The target is a SWIM-type domain-containing protein from a Thermoprotei archaeon: MEREACTTLSQISEDALRLALAKLRARFRGKSKAWLKRCAKRLKDVQRVDVDSWAVKGRPELGDRYPSYLVRVIDGRYRCSCHSPYRPYAAKRRRSVCSHVGSVVLYRLVKRLGGLGDA

The starting binder is a nanobody (VHH): QVQLQESGGGLVQAGGSLRLSCAASGHFFNLLVMGWFRQAPGKEREFVGAISPGGRPLSYADSVKDRFTISRDNAKNTVYLEMNNLKPEDTAVYYCAATFNPKRGVSRESSYRYWGQGTQVTVSS

The site spans target strands and neighbouring loops. Binder F28, L31 and F100 cover a largely hydrophobic patch around target V49, A55 and L70, while binder K103 and R113 pair with the target's acidic D52 and D50. Numbering runs sequentially along each chain, without an antibody scheme. All structures and outcomes here are computed, and none has been checked by experiment.

## Candidate 1

In the binder's CDR3, K103 forms a salt bridge with target D52, and V106 has no regular contact. What does K103→R/V106→L do?

Computed binding holds level, so the starting sequence remains the working design. Arginine keeps the charge but only grazes D52, and L106 finds no partner, suggesting that this salt bridge adds little.

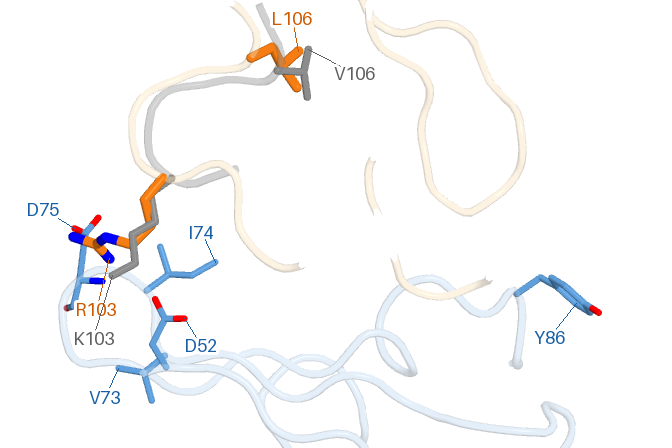
K103→R/V106→L near target D52, I74 and Y86, with old side chains gray, new ones orange and target residues blue. Here and below, any dashes link polar atoms that lie close in one sampled model; the text counts only contacts that most of the models share.

## Candidate 2

N30 in CDR1 brushes target P67 and S68, and Y114 in CDR3 brushes target V49. How does N30→R/Y114→S fare?

There is no real change in computed binding, and neither swap is kept. R30 rests against P67 while S114 loses touch with the target; the effects may be small or may cancel.

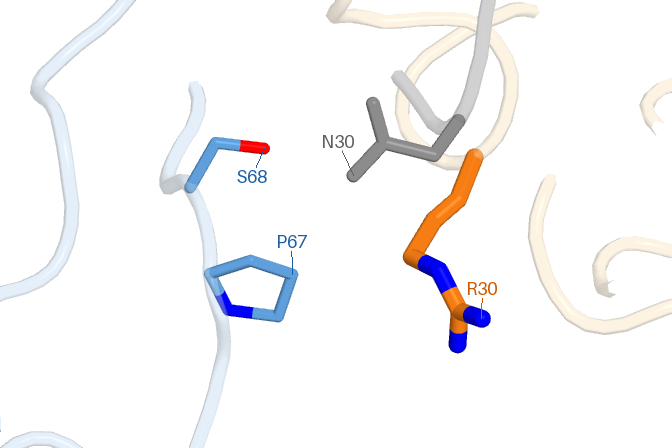
N30→R beside target P67 and S68.

## Candidate 3

V33 in CDR1 makes no lasting target contact. Does the slightly larger side chain of V33→I matter?

Computed binding stays about the same, and valine is retained. Isoleucine also misses the target and seems tolerated, although binder R113 loses its packing against target D50.

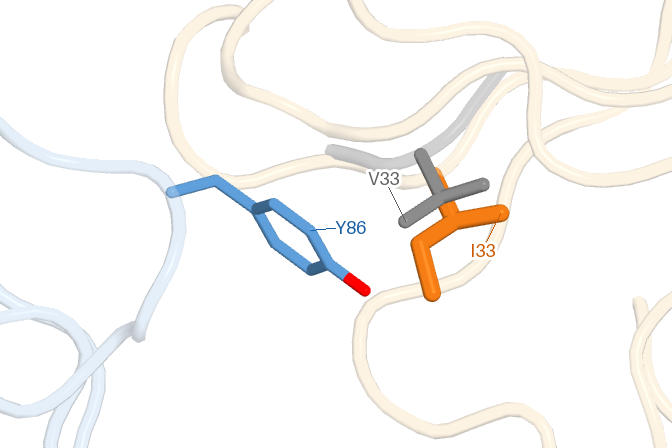
V33→I with target Y86.

## Candidate 4

The ring of F100 in CDR3 lies against target V49 and L70. What follows from F100→M?

Computed binding goes down sharply, and the candidate cannot be placed reliably. Methionine is hydrophobic but flexible, so the patch may need a flat, rigid ring.

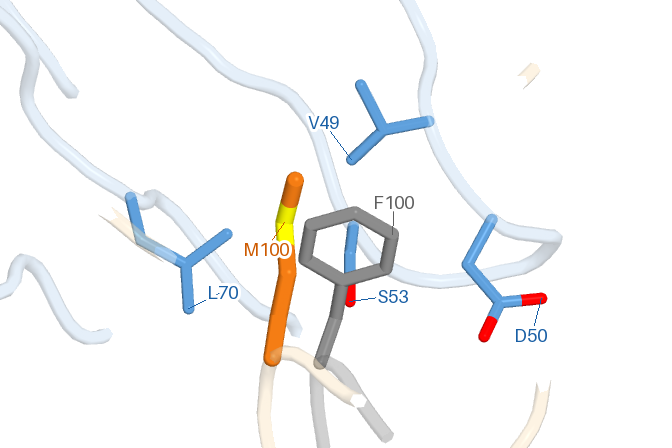
F100→M beside target V49 and L70.

## Candidate 5

What if F100→Q replaces that same ring on target V49 and L70 with an amide?

The drop in computed binding is large, and no dependable pose emerges. Burying a polar group against hydrocarbon is probably costly, on top of losing the ring.

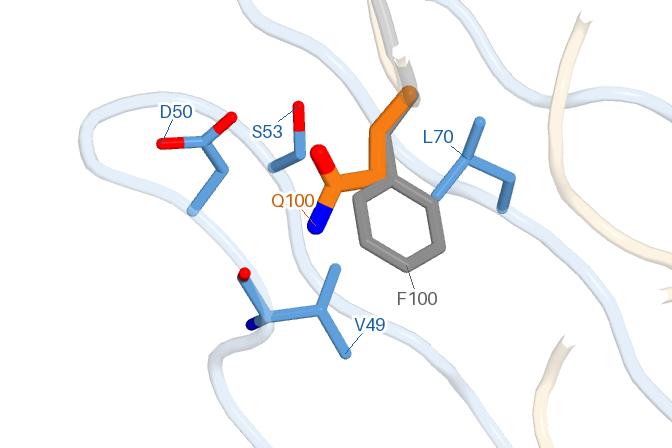
F100→Q overlaid on the earlier design's pose, near target V49 and L70.

## Candidate 6

V33→F puts an aromatic ring at a CDR1 position with no steady partner on the target. Which way does the prediction move?

Computed binding goes down, and the pose becomes uncertain. Since isoleucine is tolerated, the bulkier ring may crowd the binder's own loops, though no contacts confirm this.

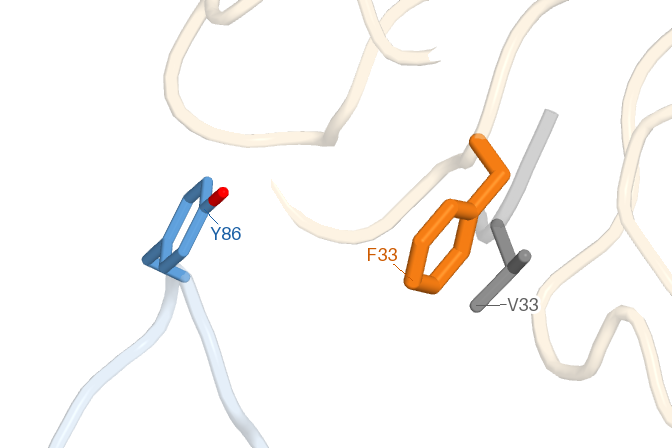
V33→F with target Y86.

## Candidate 7

F100→L/K103→P alters both the CDR3 ring on target V49 and L70 and the salt bridge to target D52. What happens?

Computed binding falls steeply, leaving no trustworthy pose. Leucine lacks the ring and proline could distort the loop, but this pair cannot separate the two effects.

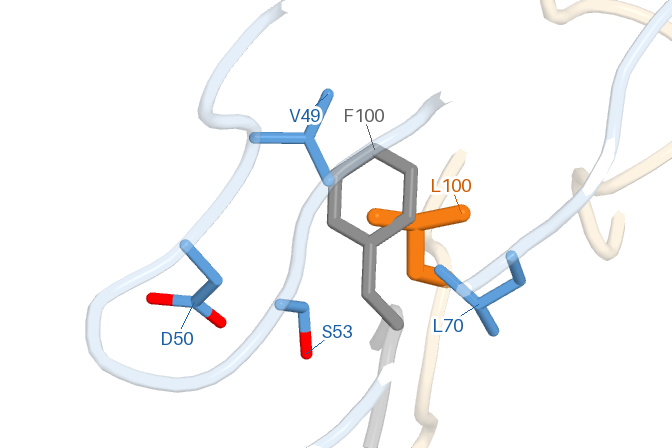
F100→L beside target V49 and L70.

## Candidate 8

G54 in CDR2 has no side chain and no consistent target contact. What comes of G54→E?

Computed binding goes up, and the swap enters the working design. E54 lies against target Y86 and forms a salt bridge with target R87, while binder R56 also comes to rest on Y86. The gain probably reflects extending the interface onto this loop with a complementary charge.

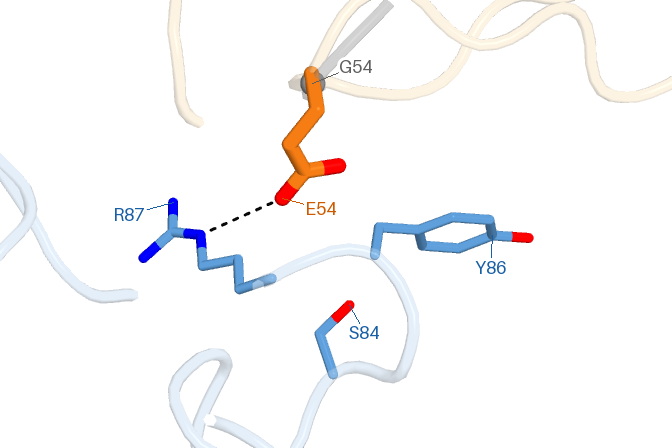
G54→E near target S84, Y86 and R87.

## Candidate 9

L58 in CDR2 skims target Y86, while N101 in CDR3 presses against target R72 and hydrogen-bonds to it. How does L58→V/N101→M compare?

Computed binding goes down, so both swaps are dropped. V58 is out of contact, and M101 meets R72 without the hydrogen bond. The pose shifts: binder H27, N30 and R113 gain contacts with target K57, P67 and the V49 backbone respectively, but binder E54 and R56 come off Y86. Losing the bond or the Y86 packing could explain the decline.

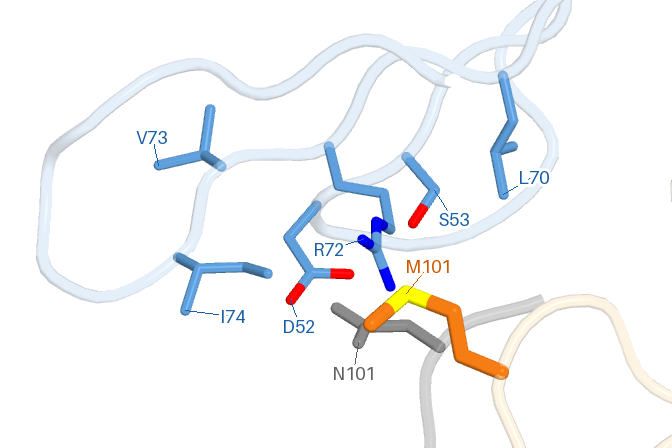
N101→M near target D52, L70 and R72.

## Candidate 10

F28 in CDR1 covers target Q47, V49 and A55, and binder N101 hydrogen-bonds to target R72. What is the effect of F28→W/N101→H?

Computed binding rises, and the working design takes both swaps. W28 keeps the old contacts, reaches target V56, K57 and S68, and hydrogen-bonds to Q47. H101 preserves the bond and packing with R72. Tryptophan's broader ring and NH donor plausibly suit this partly polar surface, but neither swap is tested alone.

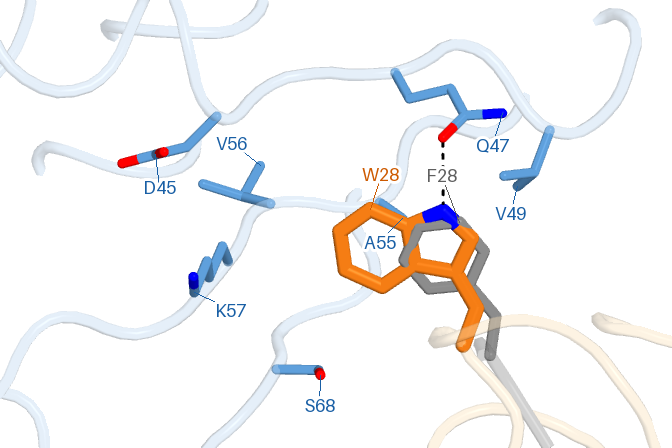
F28→W among target Q47, V49, A55, V56, K57 and S68.

## Candidate 11

Binder F100 still sits on target V49 and L70. What does F100→L do by itself?

Computed binding goes far down, with no reliable pose. Leucine is enough to cause the loss in this design, presumably because a branched chain cannot match the ring's broad face.

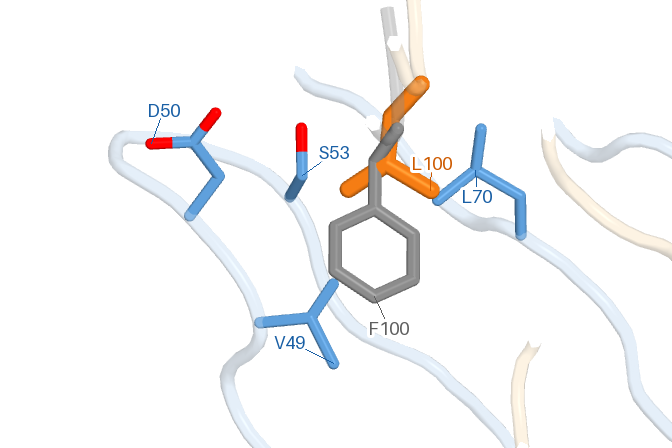
F100→L near target V49, D50, S53 and L70.

## Candidate 12

L31 in CDR1 nestles among target A55, S68, Y69 and L70. How does L31→K turn out?

A large fall in computed binding follows, and the binder's placement is unclear. Lysine probably brings an unpaired charge into a snug, sheltered spot.

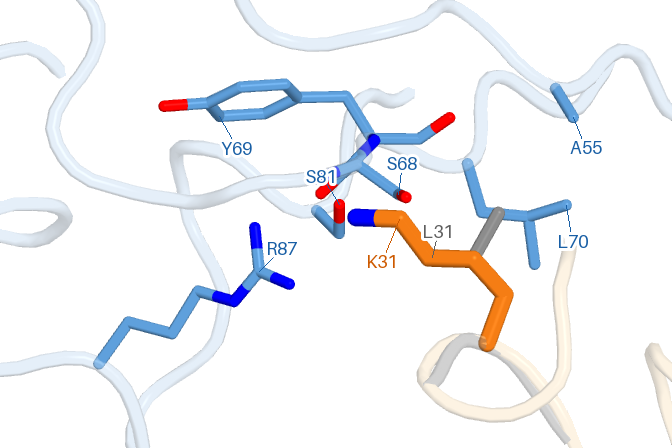
L31→K overlaid on the earlier design's pose, near target A55, S68, Y69 and L70.

## Candidate 13

In CDR3, F100 covers target V49 and L70, while Y114 just reaches V49. What about trimming both with F100→L/Y114→V?

Computed binding drops heavily, without a settled pose. F100→L alone already does this, so the part played by Y114→V is unknown.

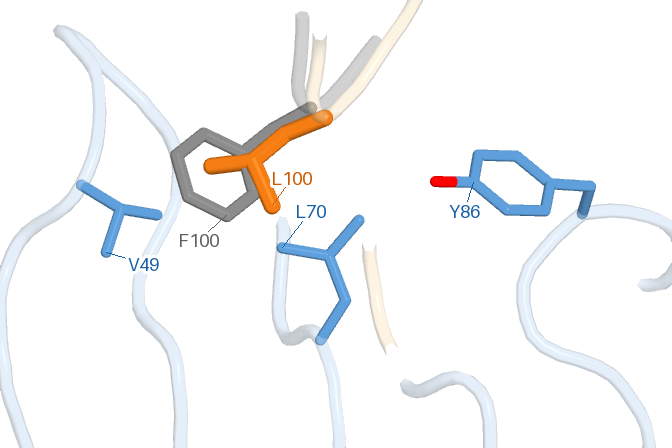
F100→L with target V49, L70 and Y86.

## Candidate 14

R56→K/F100→T changes a CDR2 residue now lightly touching target Y86, along with the ring on target V49 and L70. What results?

Computed binding is much lower, and no convincing pose forms. Losing the ring is the likely cause, given the other swaps at 100, although R56→K may contribute.

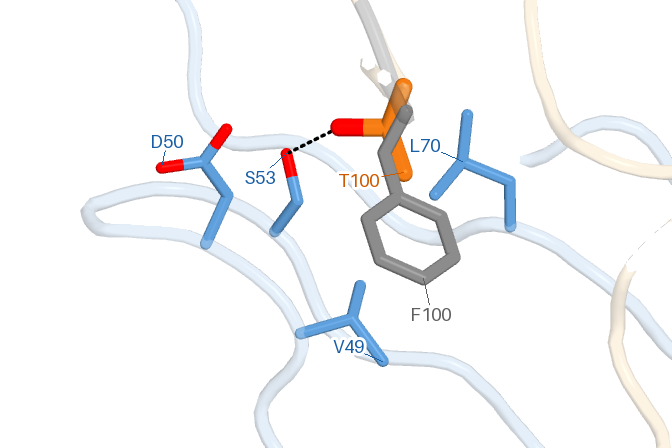
F100→T beside target V49 and L70.

## Candidate 15

In the working design, N30 in CDR1 hydrogen-bonds to target S68, and L58 in CDR2 has no stable contact. Where does N30→D/L58→R lead?

Computed binding goes up, and both swaps are carried forward. D30 keeps the bond to S68, while R58 lies against target Y86 and hydrogen-bonds to it. Arginine's reach and polar tip may suit that tyrosine, but the gain belongs to the pair.

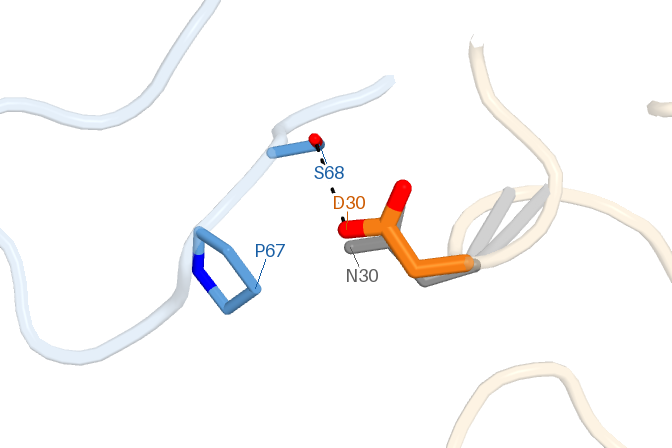
N30→D beside target P67 and S68.

## Candidate 16

Binder L31 fits against target A55, S68, Y69 and L70, and S52 in CDR2 against target Y86. How do the larger residues of L31→Y/S52→K fare?

Computed binding goes down by a wide margin, and the pose is unresolved. Either side chain could overfill a close contact.

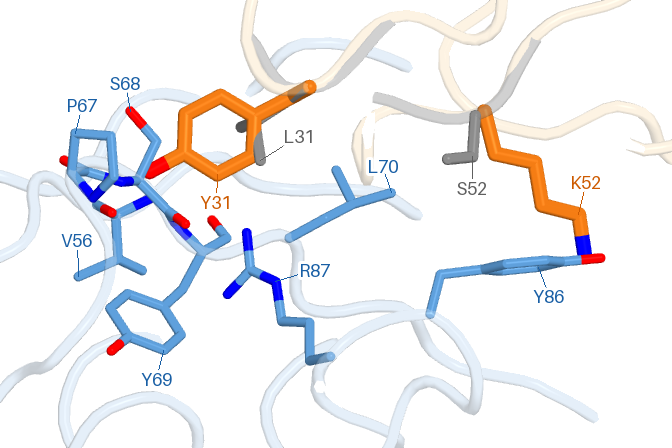
L31→Y/S52→K overlaid on the earlier design's pose, near target S68, Y69, L70 and Y86.

## Candidate 17

D30 in CDR1 hydrogen-bonds to target S68, and R113 in CDR3 forms a salt bridge with target D50. What does D30→L/R113→K bring?

Computed binding goes down, and the working design stands. L30 leans on target P67 instead, and K113 hydrogen-bonds to the backbone of target V49. These contacts apparently do not repay the lost ones, though either swap could be responsible.

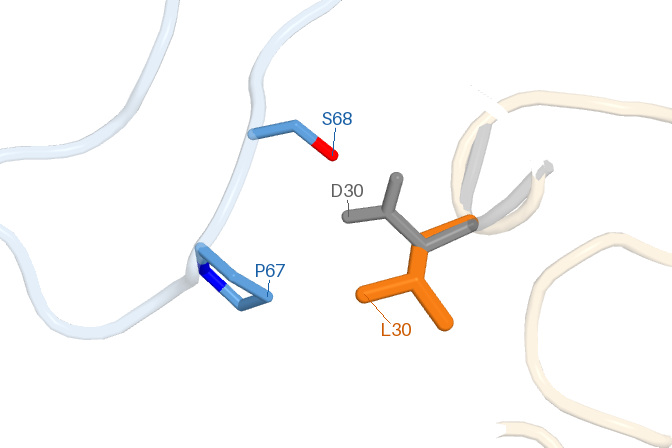
D30→L beside target P67 and S68.

## The resulting design

Candidate 15 is the best overall, with computed binding far above the start. It carries F28→W/N30→D/G54→E/L58→R/N101→H: QVQLQESGGGLVQAGGSLRLSCAASGHWFDLLVMGWFRQAPGKEREFVGAISPEGRPRSYADSVKDRFTISRDNAKNTVYLEMNNLKPEDTAVYYCAATFHPKRGVSRESSYRYWGQGTQVTVSS

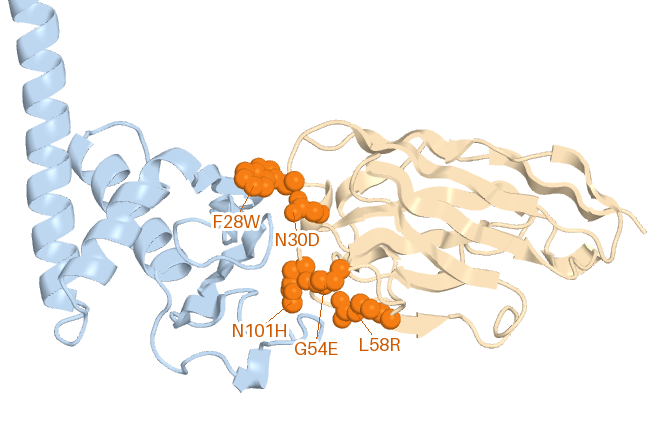
The final complex, with the target pale blue, the binder pale orange and side chains that differ from the start as orange spheres.

The predictions favor a closely fitted hydrophobic centre: phenylalanine at binder 100 over target V49 and L70, and leucine at binder 31 against target A55 and S68 to L70. Beside them, the favored design spreads a tryptophan at 28 across the target strands.

Around that centre, they favor matched polar partners. Binder E54 pairs with target R87, while a small S52 and the long arginines at 56 and 58 gather around target Y86. Hydrogen-bonding side chains at binder 30 and 101 meet target S68 and R72, and binder R113 pairs with target D50, though the evidence for these three comes from paired swaps. The bridge to target D52 appears less important.

Above all, the predictions argue against replacing binder F100, even with another hydrophobic chain, or putting lysine at 31. They also discourage a bulky ring at 33 and, less certainly, enlarging 31 or 52 or trading the rim's hydrogen bonds for nonpolar contact.